# Shaping a minibinder against a DUF1659 protein

The target is a DUF1659 domain-containing protein from Desulfitobacteriaceae, and the sequence used here may cover just one domain of it.

Target sequence: MAVTEITLDSILSTKYQTGTTPAGGPVTRKRSLNYVKPTATSQDIYDVAAALSSLSQYPLLNVLLSKNWELIDE

Starting minibinder, 71 residues: MPFMKRFLKKLAKKKGKKLSDDQMEEFVEVIEKVLELGLKITGGSKKVFDAFMKLIEEAAADFIDEMGLHQ

The predicted pose of the binder on its target:
Amino acid sequence: MAVTEITLDSILSTKYQTGTTPAGGPVTRKRSLNYVKPTATSQDIYDVAAALSSLSQYPLLNVLLSKNWELIDE
Amino acid sequence: MPFMKRFLKKLAKKKGKKLSDDQMEEFVEVIEKVLELGLKITGGSKKVFDAFMKLIEEAAADFIDEMGLHQ
Repeated sequence: MAVTEITLDSILSTKYQTGTTPAGGPVTRKRSLNYVKPTATSQDIYDVAAALSSLSQYPLLNVLLSKNWELIDE
Repeated sequence: MPFMKRFLKKLAKKKGKKLSDDQMEEFVEVIEKVLELGLKITGGSKKVFDAFMKLIEEAAADFIDEMGLHQ
């Protein structure tokens, strides 16, 4: 028996500003896209995030990429 | 894409708003770009397409809500 890792799809998360708090800080919203190929480049992933942000016309604050692996005992 | 225009008109109508022809064309162009780029990073399965349509719907709804100045 050996433990192996299975590379799973990545998750792209974007955060963008939808408004301003009374204190002057940003009001934000987060969107996530599952099923990002683990082989996708960071540039291509960012390009998707930027395009999504331009669709809503909100300023893009952050782009986050989450990598995932499953560990299994075969 | 004709179904994208129909989708956007339906969404705007649901929110009680109208899109101009210029807004419609601009929106469709951006949506096509999002789909092209997204398929490159995800590979285009049915569940991927469903996830993309959800994100596009949410972004379009946000844009239409920000048009709320045209209520």

The site on the target has a hydrophobic center, where helical residues Ile45, Val48, Ala51, Leu52 and Leu55 are joined by Leu33 from a strand. Around it lie acidic Asp44 and Asp47, basic Arg29 and Arg31, and two loop tyrosines, Tyr35 and Tyr58. The binder meets this surface with its second and third helices.

All structures here are predicted, and every statement about binding is inferred from them without any measurement. Each variant is built on and compared with the template, meaning the best design so far.

## The hydrophobic center and its borders

I56P, in the binder's third helix, is predicted to leave the stability of the complex unchanged. Ile56 only grazes target Leu55, and proline makes no lasting contact. Nearby, binder Glu58 loses its salt bridge to target Arg31 and some packing disappears, while binder Glu66 gains hydrogen bonds to target Ser56 and the Gln57 backbone. Proline usually strains a helix, but here the gains may offset the losses. The template keeps Ile56.

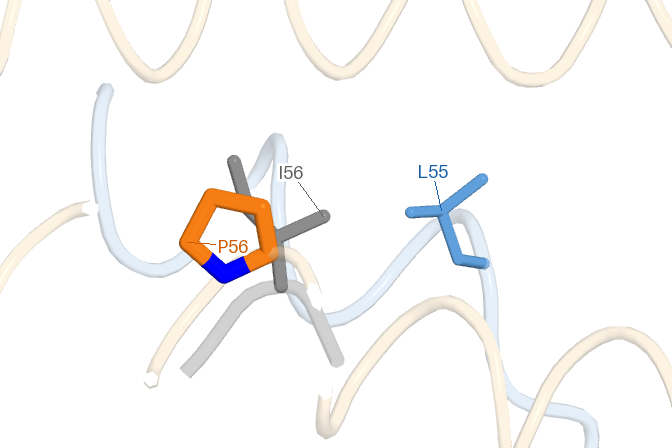
I56P is shown beside target Leu55, with the old side chain in gray, the new one in orange and the target in blue. The close-ups each come from a single predicted structure, whose polar contacts are dashed; the description keeps to bonds found in a majority of the models.

I41Y, in the second helix, is predicted to destabilize the complex. Ile41 nestles among target Val36, Ala40, Asp44, Ile45 and Val48, and its backbone hydrogen-bonds to that of target Lys37. The variant cannot be placed reliably on the target, so its contacts are unknown. A plausible reading is that tyrosine is too bulky and polar for this pocket. Ile41 stays.

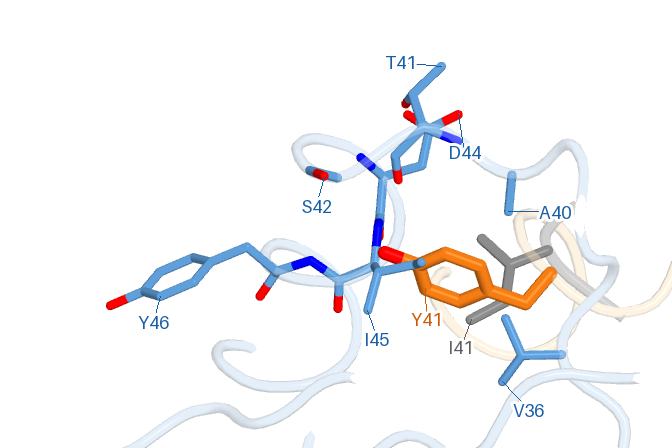
I41Y is overlaid on the template's pose, among target residues including Val36, Ala40, Asp44 and Ile45.

With I56V, predicted stability is about the same. The shorter side chain brushes target Leu52 and Leu55, while binder Thr42 and Ala51 lose contact with target Tyr35. Taken with the proline result, this suggests that binder position 56 contributes little to the interface, and the edit is dropped.

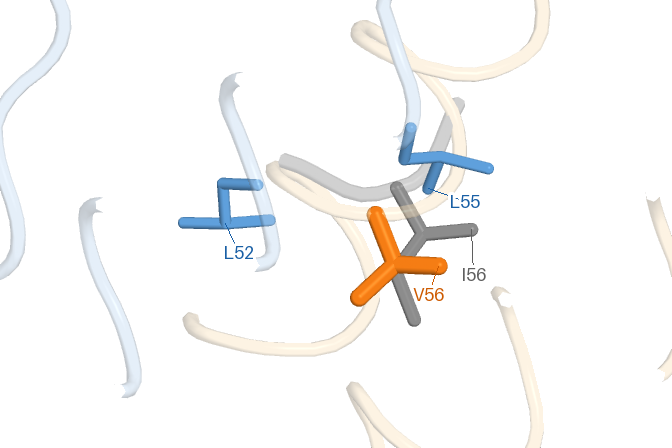
I56V appears with target Leu52 and Leu55.

A59S, a turn farther along the third helix, also has a neutral predicted effect. Serine rests against target Leu55 as alanine does, and binder Phe63 picks up contact with target Ser56. There seems to be room for a hydroxyl but no reward for it, so Ala59 remains.

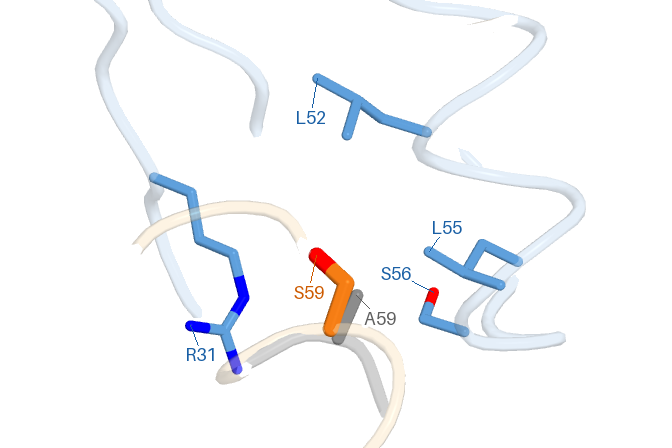
A59S is drawn with target Arg31, Leu52, Leu55 and Ser56.

## The polar edge around target Arg31 and Tyr58

The third-helix pair E58Q/E66I is predicted neither to stabilize nor to destabilize the complex. Binder Glu58 forms a salt bridge with target Arg31, which uncharged glutamine scarcely touches. At binder position 66, isoleucine gives up the hydrogen bond to target Tyr58 but lies against that residue and Ser56. These polar bonds may be worth little, or the new packing may compensate. Neither edit is kept.

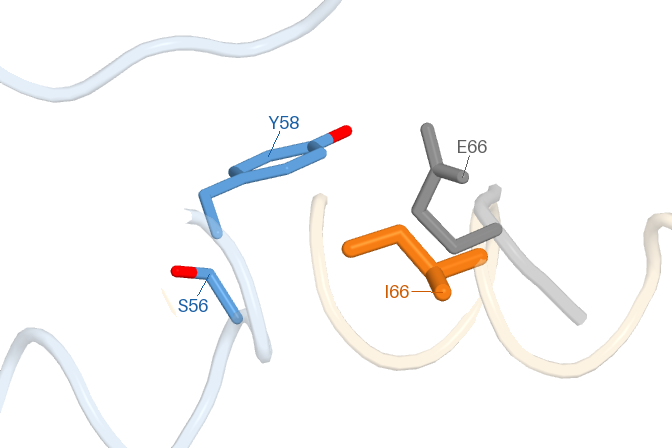
E66I is shown with target Ser56 and Tyr58.

E58D alone makes no appreciable difference to predicted stability. Aspartate retains the charge but is one methylene shorter, and the salt bridge to target Arg31 fades to a marginal contact. This is more direct evidence that the bridge is dispensable, perhaps because water competes for both charges. The template keeps Glu58.

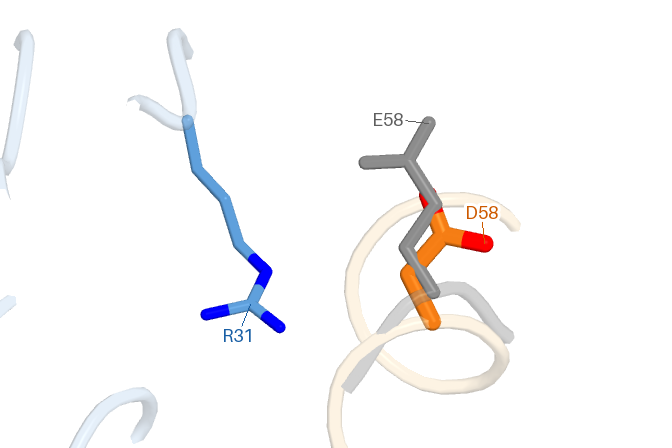
E58D appears beside target Arg31.

After F63L, also in the third helix, the modelled complex is about as stable as before. Leucine preserves the contact with target Gln57, so an aromatic ring appears unnecessary here. Binder Phe27 loses its contact with target Leu55 at no evident net cost. The edit is set aside.

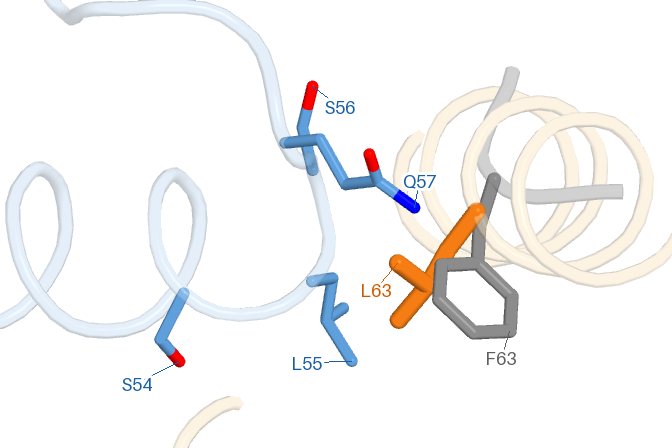
F63L is drawn with target Ser54, Leu55, Ser56 and Gln57.

## Beside the target's loop tyrosines

V48A, early in the third helix, is predicted to stabilize the complex. Binder Val48 presses against target Tyr35, whereas alanine only skims it, so the contacts alone do not explain the gain. Alanine favors helices more than beta-branched valine does, and it may also ease crowding beside the ring. This variant becomes the template.

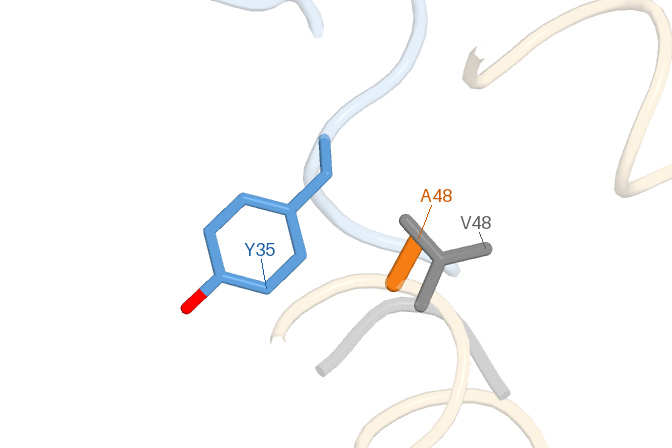
V48A is shown next to target Tyr35.

L69Y, in the loop at the binder's C-terminal end, leaves predicted stability where it is. Leu69 has only a glancing contact with target Tyr58, and the new tyrosine finds no steady partner. Extra aromatic surface probably offers little so far out, and Leu69 is retained.

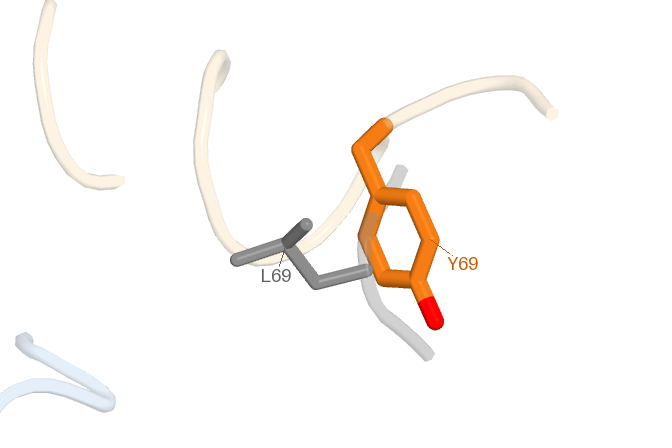
L69Y is shown with the old binder overlaid on the new pose and no target residue near enough to draw.

## Around target Leu55 and Leu33

For F27W, in the second helix, the prediction is no real change in stability. Tryptophan leans on target Leu55 just as phenylalanine does, and binder Phe52 gains contact with target Leu52. The larger ring brings no apparent benefit and is not carried forward.

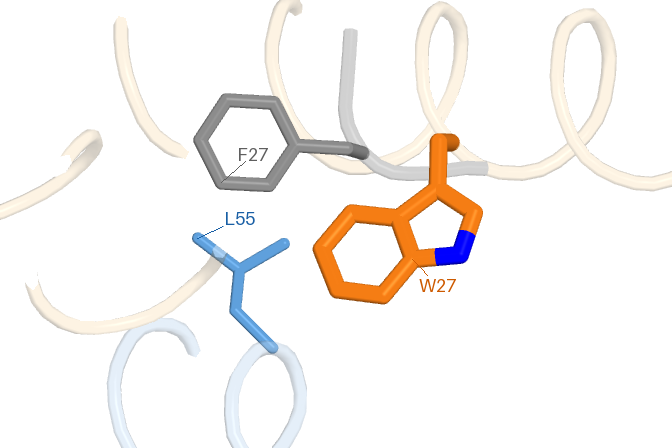
F27W appears with target Leu55.

V30K, one turn along the same helix, is predicted to stabilize the complex. Val30 contacts only target Leu55. Lysine keeps that contact, extends to target Ser54 and hydrogen-bonds to its backbone. Meanwhile binder Val34 reaches target Leu55, and the binder's own Leu55 parts from target Leu52. Lysine probably suits this boundary because its hydrocarbon stem can cover a leucine while its amino group reaches a backbone carbonyl. The edit joins V48A in the template.

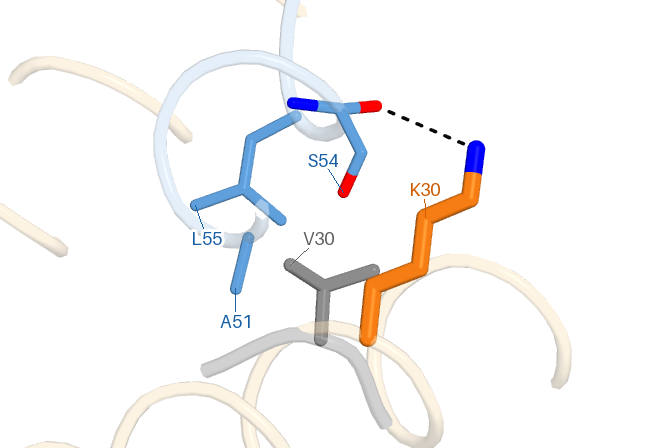
V30K is drawn with target Ala51, Ser54 and Leu55.

In the third helix, F52I has a stabilizing predicted effect. Both side chains sit against target Leu33, but with isoleucine present, binder Leu55 regains its contact with target Leu52. Replacing the broad ring with an aliphatic group may let the helix settle more snugly. The template takes on Ile52.

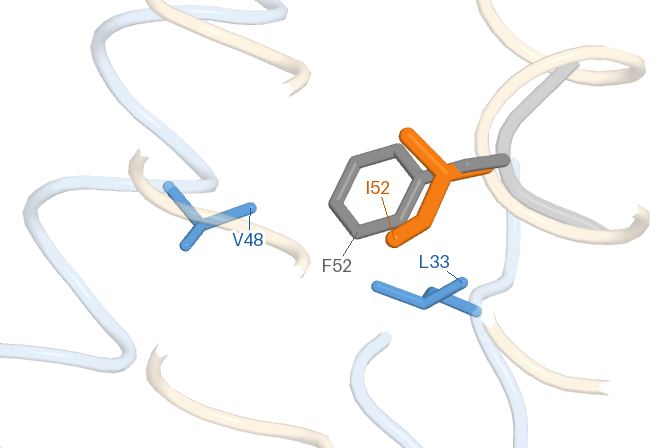
F52I is shown with target Leu33 and Val48.

## The rim and the pocket at target Val36

K47R/E66D, at opposite ends of the third helix, yields a complex of similar predicted stability. Arginine keeps the lysine's charge and its contact with target Tyr35. At binder position 66, aspartate touches target Gln57 in place of glutamate's hydrogen bond and packing with target Tyr58. That bond again looks optional, although both tests involve a second edit. The template is unchanged.

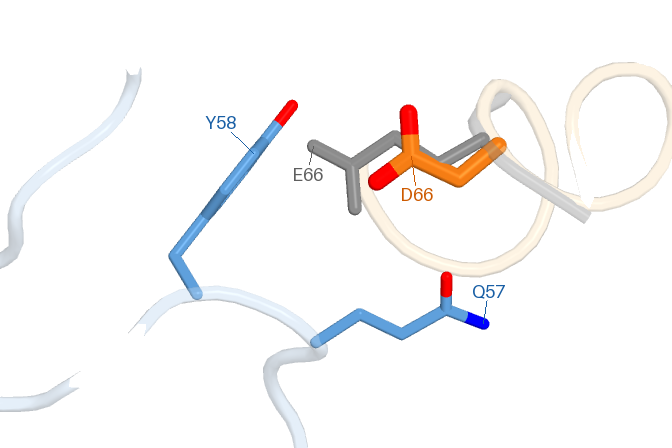
E66D appears with target Gln57 and Tyr58.

I41V/I52M, with one edit in each contacting helix, is likewise predicted to be neutral. Valine keeps all of Ile41's pocket contacts, including the backbone hydrogen bond to target Lys37, and methionine still meets target Leu33. Binder Leu37 and Ala48 gain contact with target Val48 and Tyr35 respectively, while binder Ile31 loses target Leu55. Both sites seem to accept a similar aliphatic side chain, at least in combination. Neither edit is adopted.

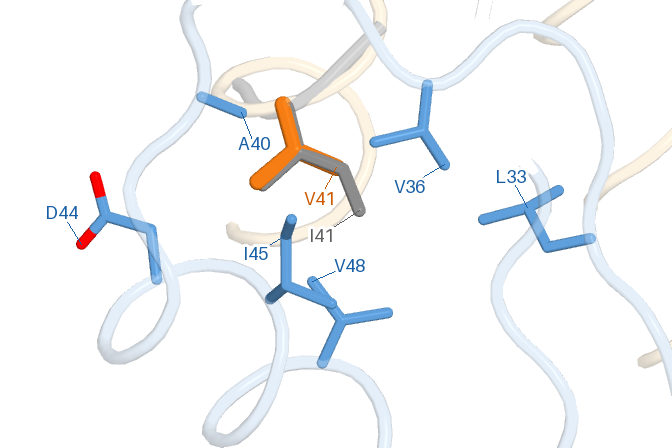
I41V is drawn among target Leu33, Val36, Ala40, Asp44, Ile45 and Val48.

## Across the target's helix and strand

F27L/I31A, on adjacent turns of the second helix, is predicted to stabilize the complex by a large margin. Phe27 and Ile31 both bear on target Leu55. Afterward Ala31 still does, while Leu27 hardly reaches it. Binder Thr42, Ala48 and Ala59 gain contacts with target Leu33, Tyr35 and Ser56 respectively, and binder Glu66 stops packing against target Tyr58. Such scattered changes suggest that less bulk over target Leu55 lets the whole binder seat better. Neither edit is tested alone, so the credit belongs to the pair, and both enter the template.

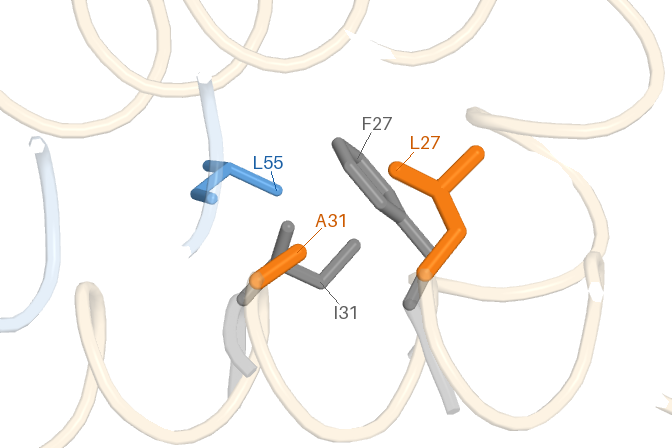
F27L/I31A is shown around target Leu55.

I52V, in the third helix, does not shift predicted stability appreciably. Valine maintains the contact with target Leu33, although binder Ala48 slips away from target Tyr35. The result fits a preference for aliphatic side chains over phenylalanine here, with some freedom in size. Ile52 stays.

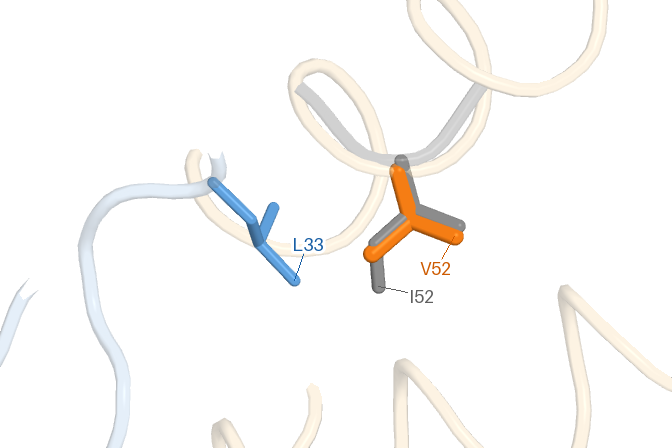
I52V appears beside target Leu33.

## The interface as a whole

The best design carries F27L/V30K/I31A/V48A/F52I and is predicted to form a far more stable complex than the starting binder.

Its sequence is: MPFMKRFLKKLAKKKGKKLSDDQMEELVEKAEKVLELGLKITGGSKKAFDAIMKLIEEAAADFIDEMGLHQ

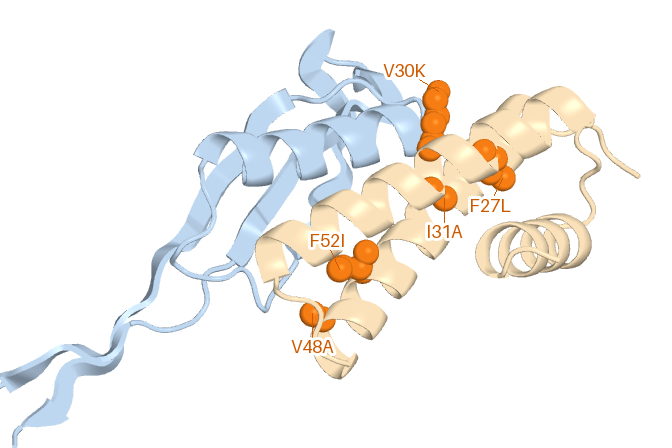
The whole final complex is shown with the target in pale blue, the binder in pale orange and the side chains that differ from the start as orange spheres.

The predictions favor a binder with a compact, mostly aliphatic face. Binder position 41 suits isoleucine, and probably valine, in the pocket by target Val36, while position 52 suits isoleucine or a similar side chain against target Leu33. Binder Val34 and Leu55 complete the hydrophobic center. Salt bridges run from binder Lys40 to target Asp44 and from binder Asp62 to target Arg29 and Arg31, although no variant tests these four binder positions.

Around that center, the favored binder residues are alanine at 48 beside target Tyr35, leucine at 27 together with alanine at 31 near target Leu55, and lysine at 30 to reach the backbone of target Ser54. The edits tried at binder positions 47, 56, 58, 59, 63, 66 and 69 offer no predicted gain. The main thing to avoid appears to be excess bulk, especially tyrosine at binder position 41, phenylalanine at 52, and large side chains at 27 and 31 together.